The target is a single-stranded DNA-binding protein from Erysipelotrichaceae, a family of bacteria.

Target sequence: MINYMMLEGRLINDPQPIKLEKNLKLQFQLEFNYFGNKTGVINCSVWNEKAKELTYLEKGMKIVAAGSLVPLEWDNKKTGLKSHGHEFRITDARKID

Starting antibody Fv, with heavy-chain residues marked H: and light-chain residues marked L:, each chain numbered sequentially: VH: QVQLVQSGAEVKKPGSSVKVSCKASGGSLNDFAISWVRQAPGQGLEWMGWIWPRFDFANYAQKFQGRVIITADESSNTAYMELNSLKSEDTAVYYCAKIAEDIVSEEEAILLPLLDIWGQGTMVTVSS VL: DIVLTQTPLSLPVSLGDQASISCRSSQSLLGNNGDNFLHWYLQKPGQSPKLLIYKASNRFSGVPDRFSGSGSGTDFTLKISRVEAEDLGVYFCSQGMNISSITFGAGTKLELK

Computed backbone of the complex, before any changes:
Amino acid sequence: MINYMMLEGRLINDPQPIKLEKNLKLQFQLEFNYFGNKTGVINCSVWNEKAKELTYLEKGMKIVAAGSLVPLEWDNKKTGLKSHGHEFRITDARKID
Amino acid sequence: QVQLVQSGAEVKKPGSSVKVSCKASGGSLNDFAISWVRQAPGQGLEWMGWIWPRFDFANYAQKFQGRVIITADESSNTAYMELNSLKSEDTAVYYCAKIAEDIVSEEEAILLPLLDIWGQGTMVTVSS
Amino acid sequence: DIVLTQTPLSLPVSLGDQASISCRSSQSLLGNNGDNFLHWYLQKPGQSPKLLIYKASNRFSGVPDRFSGSGSGTDFTLKISRVEAEDLGVYFCSQGMNISSITFGAGTKLELK
Repeated sequence: MINYMMLEGRLINDPQPIKLEKNLKLQFQLEFNYFGNKTGVINCSVWNEKAKELTYLEKGMKIVAAGSLVPLEWDNKKTGLKSHGHEFRITDARKID
Repeated sequence: QVQLVQSGAEVKKPGSSVKVSCKASGGSLNDFAISWVRQAPGQGLEWMGWIWPRFDFANYAQKFQGRVIITADESSNTAYMELNSLKSEDTAVYYCAKIAEDIVSEEEAILLPLLDIWGQGTMVTVSS
Repeated sequence: DIVLTQTPLSLPVSLGDQASISCRSSQSLLGNNGDNFLHWYLQKPGQSPKLLIYKASNRFSGVPDRFSGSGSGTDFTLKISRVEAEDLGVYFCSQGMNISSITFGAGTKLELK
């Protein structure tokens, strides 16, 4: 079963470095186009050695990224129900101009 | 809680190198990131770079790239900053400082680029 | 790079005065989560800098409530409601929007008239 995604997008915030137990996570959001002129935003994560390589990224930079779609769940304290989301777990990326 | 104690003052000749130490106590160096900042006499503060020892990950300010090396030794709980090819304009007090974290849980923290605990500073004088 | 401009560079006061220090950023320091990544440090004479205010308005542990920070985006203010002798020194603003770049203002010297 295939789980693979590639997006060209622009960072809308500076990456946040996160310590999660023994793992380094870099977190940011990408704005991407769909249906020509429409835009969307996706949460992105990069881990460990690839996170170190991508710390140079800044808000406004354009990249081509490849990775997989990862589901997220958390407890919503306002509703008492599980909330659902997704993140783009990037395994490779390149800055473009 | 966490304290940072730096090595003593140094007098250096132009063209040489200096290595300043920063020993942590009250916590393990692997549990946080250390930044280095300098201050020339009568001047402001200038960020040099940082290291996150748990990940063997260092990052340097563009101005110092190629001249500064930031390292850590877990066994001695000590971080180091080495500045090469010294010039008179490198005369300054050099500080190590802990980078703050936003604690999300026992196992998750977000690195927050601000400096909450500072060492006492190390004067480095470069004289011709 | 983000440039921070502090005014004034020197602020002569009498003890008991209210003091106000401005920091202006060349770019917005407002993050996606609503936090402003602008911080204030105090360097007393002969000492290392110490964190005073973080994220524009939060006092660090042990900082007296006569210190307050305000502002958002590009314009920030540090106020001291009644200056005490222990408050004398140089105040620096700093930004930490990006892990790869930390910058400081030039400093404001709070000194007796």

The structures and binding outcomes described here all came from a structure prediction model; none was measured in a laboratory.

The first design carried the mutation H:D31H, in CDR-H1. Computed binding went down sharply, and the parent sequence was kept. In the parent, the backbone of H:D31 made an H-bond to target K19, and its acidic side chain lay in the neighborhood of that lysine. The model could not place H:H31 with confidence. A likely reason is charge: aspartate is negative and suits a positive lysine, while histidine is neutral or partly positive.

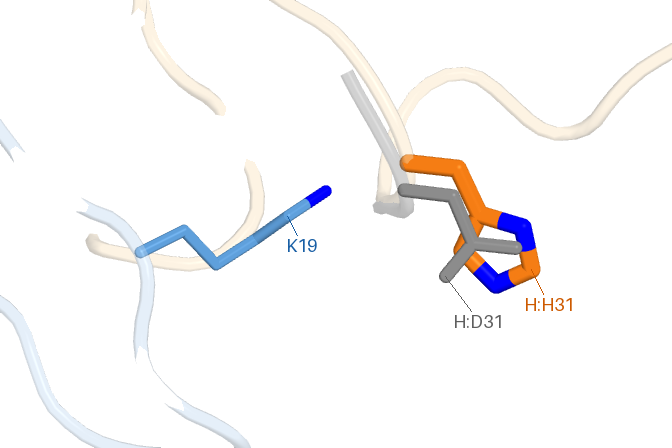
H:D31H beside target K19, with the old side chain in gray, the new one in orange and the target in blue. Only one of the repeated predictions is pictured each time, with dashes for its possible hydrogen bonds; some don't hold up in repeat predictions, and the text doesn't count them.

The next design tested L:G31Y, in CDR-L1. Computed binding went up, and the mutation was carried forward. Glycine has no side chain, and L:G31 had made no steady contact with the target. L:Y31 packed on target N13, D14 and Q16, and its side chain formed H-bonds to N13 and to the backbone of D14. Tyrosine probably suits this polar patch because it offers both a broad ring and a hydroxyl group.

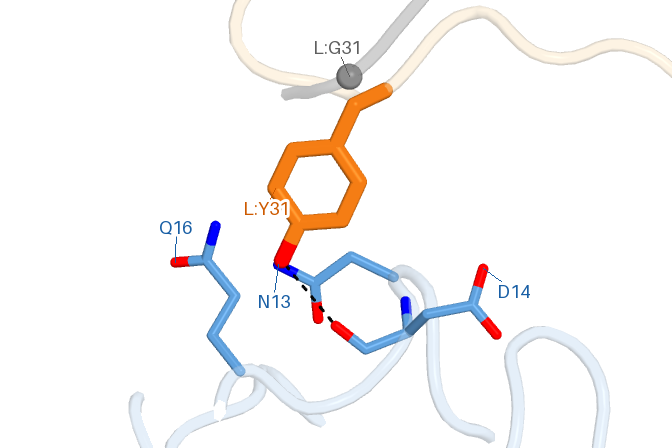
L:G31Y beside target N13, D14 and Q16.

With L:Y31 now in the parent sequence, L:S100R was tried in CDR-L3. Computed binding went up again, so the arginine was kept. The short side chain of L:S100 had made one H-bond to the backbone of target T55. L:R100 gave up that bond, packed on T55 and Y56, and made an H-bond to the backbone of Y56 instead. The longer side chain probably helped by covering more of this loop.

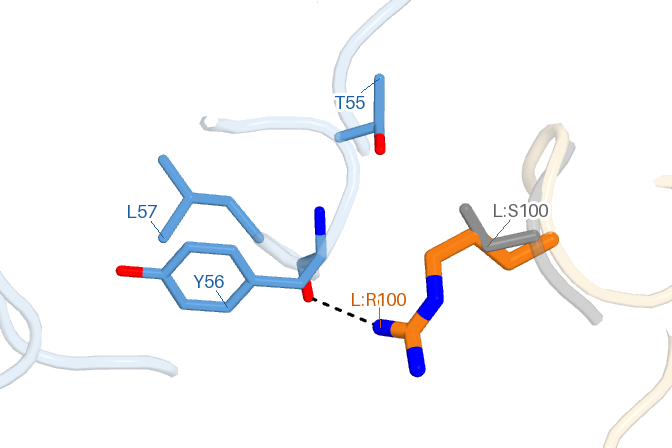
L:S100R beside target T55, Y56 and L57.

Three mutations then came together: H:F57I in CDR-H2, H:I110T in CDR-H3 and L:N32S in CDR-L1. Computed binding went down, and none was kept. H:F57 had packed on target L24, K52 and T55, whereas H:I57 kept only K52. H:T110 held on to Q16 but lost I18, and L:S32 kept an H-bond to N13 but lost the one to Q29. Two neighboring H-bonds also disappeared, from the backbone of H:D56 to K52 and from L:Y31 to N13. All three changes trimmed contacts, so the drop cannot be assigned to any one of them.

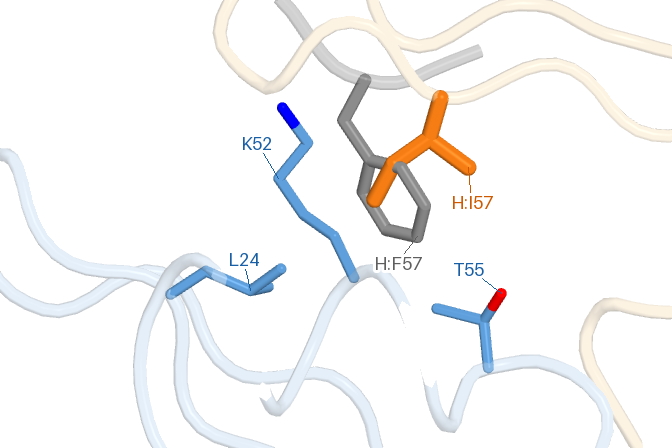
H:F57I beside target L24, K52 and T55.

In CDR-H2, H:R54E reversed a charge. Computed binding held steady, and the parent sequence stayed as it was. H:R54 had made only slight contact with target K19 and K22, both positive like itself. H:E54 packed on K19 and formed a salt bridge with it. At the same time, the salt bridge from H:E101 to K19 and the backbone H-bond from H:D31 to K19 were lost, as was the H-bond from L:R100 to the backbone of Y56. The new attraction may simply have replaced older ones.

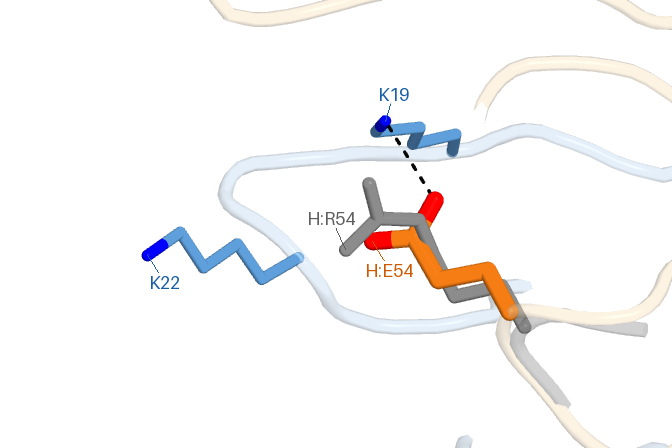
H:R54E beside target K19 and K22.

H:R54E returned in the following design, joined by H:E107R in CDR-H3 and L:N32T in CDR-L1. This time computed binding went up, and all three mutations entered the parent sequence. H:E54 again paired with target K19, and the same two older contacts with that lysine were lost. H:E107 had sat close to target E21, negative against negative; H:R107 kept the backbone H-bonding and packing there and added a salt bridge. L:T32 kept its packing on N13 and an H-bond to it, but not the H-bond to Q29. Since H:R54E alone had changed nothing, the gain probably needed one or both of the other mutations, and relief of the repulsion at E21 is a plausible contributor.

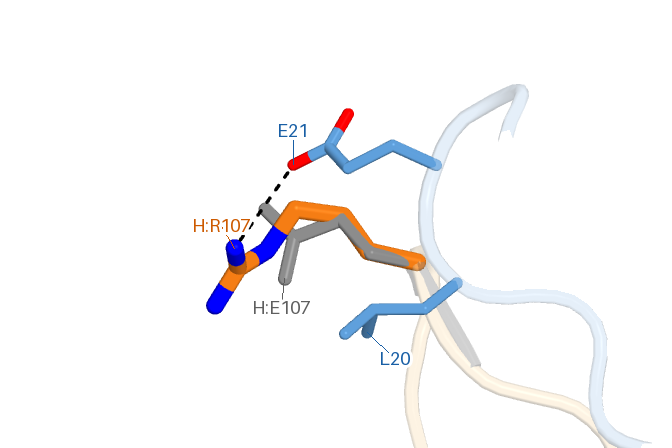
H:E107R beside target L20 and E21.

H:A109I, in CDR-H3, was tried next on its own. Computed binding was unchanged, and the mutation was not adopted. Both H:A109 and H:I109 joined target K19 through backbone-to-backbone H-bonds, which do not depend directly on the side chain. The larger isoleucine gained no steady contact of its own, which fits the flat result.

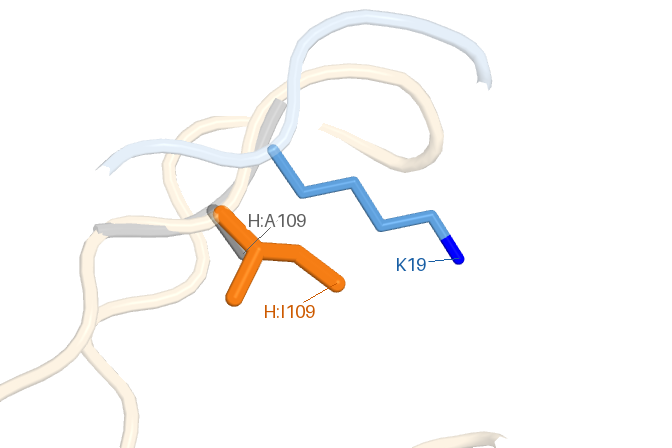
H:A109I beside target K19.

Another trio followed: H:F57N in CDR-H2, H:A109L in CDR-H3 and L:I99W in CDR-L3. Computed binding went down, and the parent sequence was retained. H:N57 made an H-bond to target T55 and still packed on K52, but lost L24. H:L109 kept the backbone pairing with K19 and packed on it as well. L:W99, though larger than isoleucine, kept P17 and lost T55. Nearby, L:Y31 and L:N98 lost H-bonds to N13 and D14, while H:W50, H:W52 and H:N59 picked up some packing. The design does not show which mutation did the harm, though the loss of phenylalanine's greasy contact with L24 may have contributed.

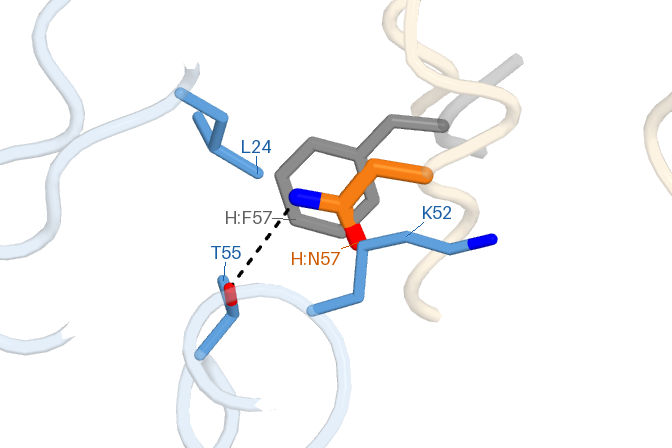
H:F57N beside target L24, K52 and T55.

The same CDR-H2 position was then changed alone, by H:F57E. Computed binding fell steeply, and phenylalanine stayed. On paper, a negative side chain near target K52 might look attractive. H:E57 did pack on K52 and made an H-bond to T55, but the contact with L24 was gone, and H:E54 no longer packed on K19. The likeliest reading is that a charged side chain is a poor substitute for an aromatic one against a hydrophobic leucine.

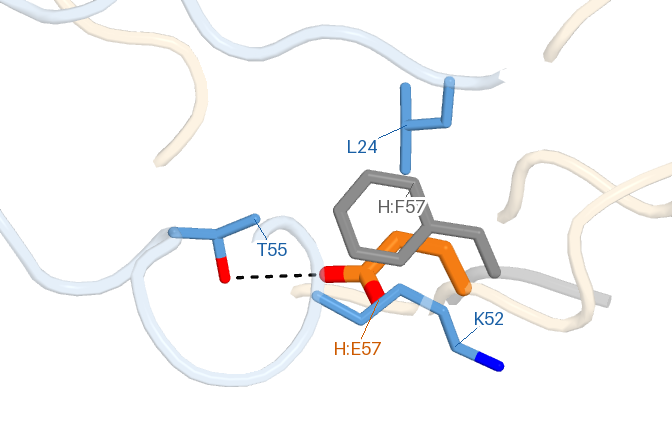
H:F57E beside target L24, K52 and T55.

H:V104L, in CDR-H3, exchanged one hydrophobic side chain for a slightly larger one. Computed binding did not move, and valine was kept. Neither residue made steady contact with the target, so a neutral result is unsurprising.

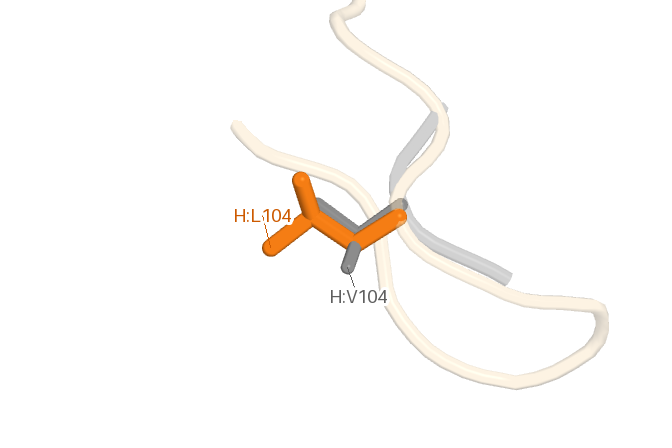
H:V104L, with no target residue close enough to be drawn.

L:F60Y, in CDR-L2, added a hydroxyl group to an aromatic ring. Computed binding came out level with the parent sequence, which was left alone. This position also lay away from the target, and the new hydroxyl found no partner there.

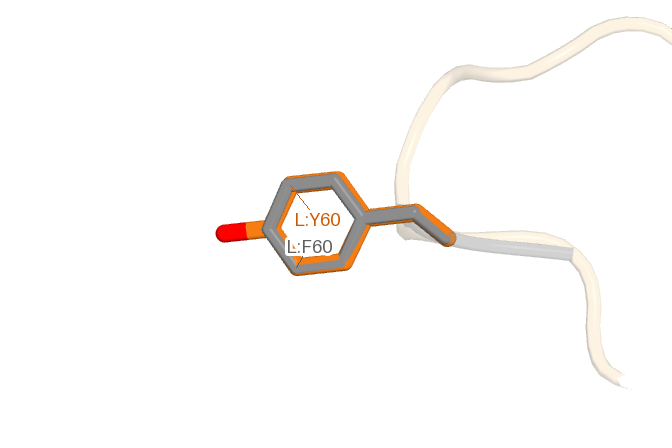
L:F60Y, with no target residue close enough to be drawn.

Two CDR-H3 mutations were then combined, H:A109I and H:P113L. Computed binding went up, and both were carried forward. H:I109 kept the backbone pairing with target K19, and neither H:P113 nor H:L113 touched the target steadily. Elsewhere, H:W52 gained packing on I18 and L:I99 on L26, while H:I110 lost Q16 and L:R100 lost its H-bond to the backbone of Y56. H:A109I had made no difference alone, so the gain came with H:P113L or with the pairing. The contacts do not explain it clearly.

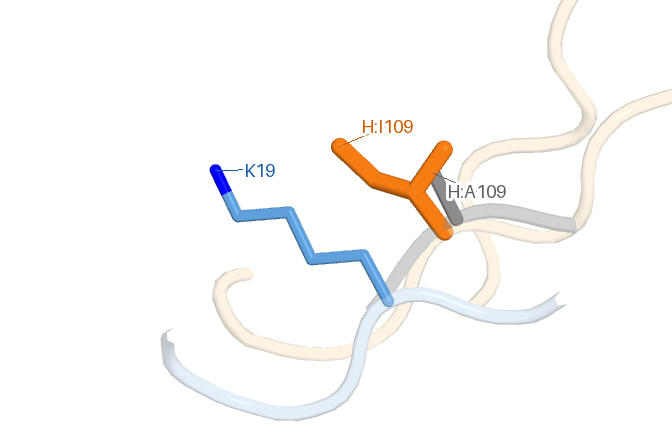
H:A109I beside target K19.

L:N98D, in CDR-L3, replaced a neutral amide with an acid of nearly the same size. Computed binding dropped heavily, and asparagine was retained. L:N98 had packed on target D14 and made an H-bond to it. L:D98 lost both contacts and sat close to D14 and E58, two acids. New contacts elsewhere, including a salt bridge from H:E108 to K25, did not make up for this. Repulsion between like charges is the probable cause.

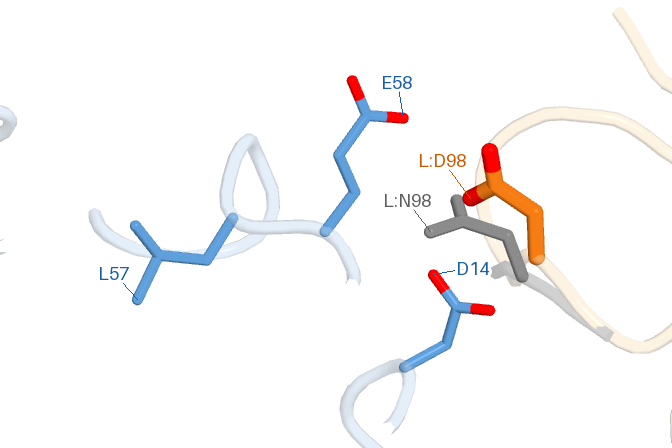
L:N98D beside target D14, L57 and E58.

H:I110R, in CDR-H3, put a long, positive side chain where a hydrophobic one had been. Computed binding stayed the same, and isoleucine remained. Both residues packed on target I18. Two H-bonds appeared in the light chain, from L:T32 to Q29 and from the backbone of L:M97 to Q16, but with no visible benefit. The carbon chain of arginine may be enough to preserve the contact with I18.

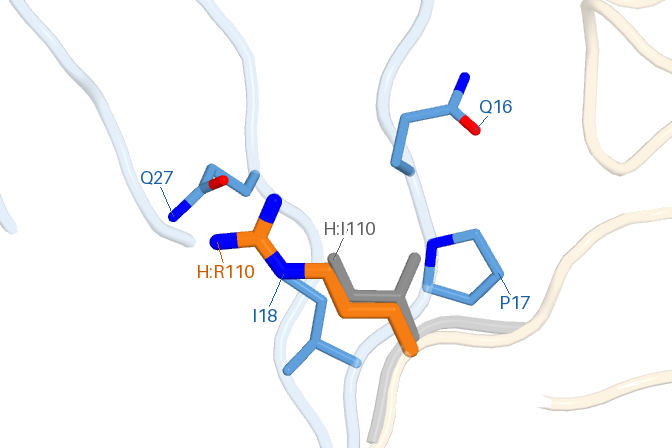
H:I110R beside target Q16, P17, I18 and Q27.

H:A100M, near the start of CDR-H3, swapped a small side chain for a long, flexible one. Computed binding showed no real change, and alanine stayed. Neither residue reached the target steadily, so the extra bulk had nothing there to act on.

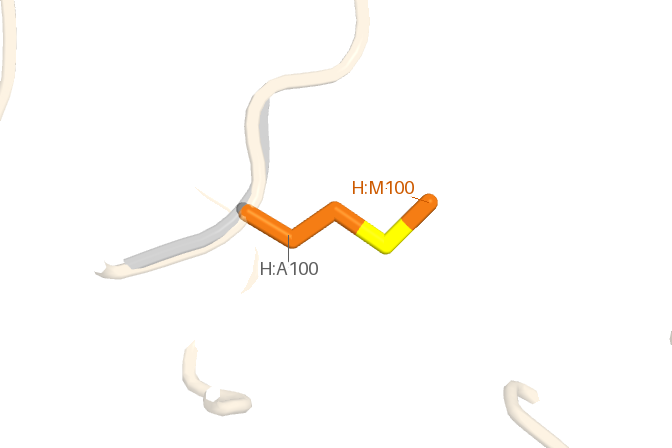
H:A100M, with no target residue close enough to be drawn.

The last design paired H:D56H in CDR-H2 with H:R107Y in CDR-H3. Computed binding was again about equal, and neither mutation was adopted. H:H56 kept the backbone H-bond to target K52. H:Y107 kept the backbone pairing and packing at E21 but gave up arginine's salt bridge. Tyrosine is neutral, so it would not bring back the repulsion expected of an acid here.

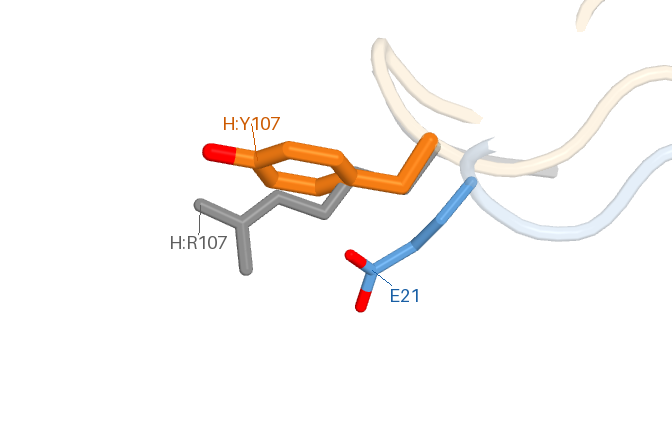
H:R107Y beside target E21.

The best design overall was therefore the parent sequence that took up H:A109I and H:P113L. It also carries L:G31Y, L:S100R, H:R54E, H:E107R and L:N32T, and its computed binding is far above that of the starting antibody.

Final design: VH: QVQLVQSGAEVKKPGSSVKVSCKASGGSLNDFAISWVRQAPGQGLEWMGWIWPEFDFANYAQKFQGRVIITADESSNTAYMELNSLKSEDTAVYYCAKIAEDIVSEREIILLLLLDIWGQGTMVTVSS VL: DIVLTQTPLSLPVSLGDQASISCRSSQSLLYTNGDNFLHWYLQKPGQSPKLLIYKASNRFSGVPDRFSGSGSGTDFTLKISRVEAEDLGVYFCSQGMNIRSITFGAGTKLELK

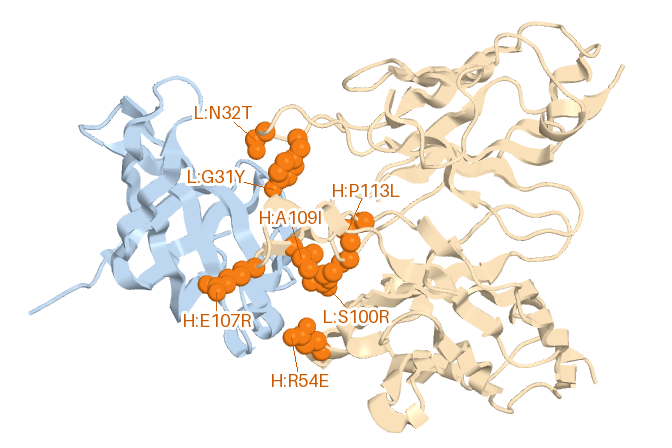
The whole final complex, with the target in pale blue, the binder in pale orange and the side chains that differ from the start as orange spheres.

Taken together, the predictions favor a binder that matches this target's charges while keeping a hydrophobic center. Position H:57 should stay aromatic to cover L24, K52 and T55; glutamate there was strongly disfavored, and isoleucine and asparagine appeared only in designs that lost ground. Around K19, acids are the natural choice: H:D31 should not become histidine, and H:E54 is compatible, though it gave no gain alone. Facing E21, H:107 accepts arginine or, apparently, tyrosine, and an acid is best avoided, although that evidence comes from combined mutations. Near D14 and E58, L:98 needs a neutral H-bonding residue such as asparagine, not aspartate. L:31 favors tyrosine, and L:100 a long side chain such as arginine. H:109 pairs with K19 through its backbone and tolerates isoleucine, while H:110 accepts isoleucine or arginine against I18. Positions that do not touch the target, such as H:100, H:104 and L:60, offered little when changed alone, though H:P113L is a reminder that a distant residue may still matter.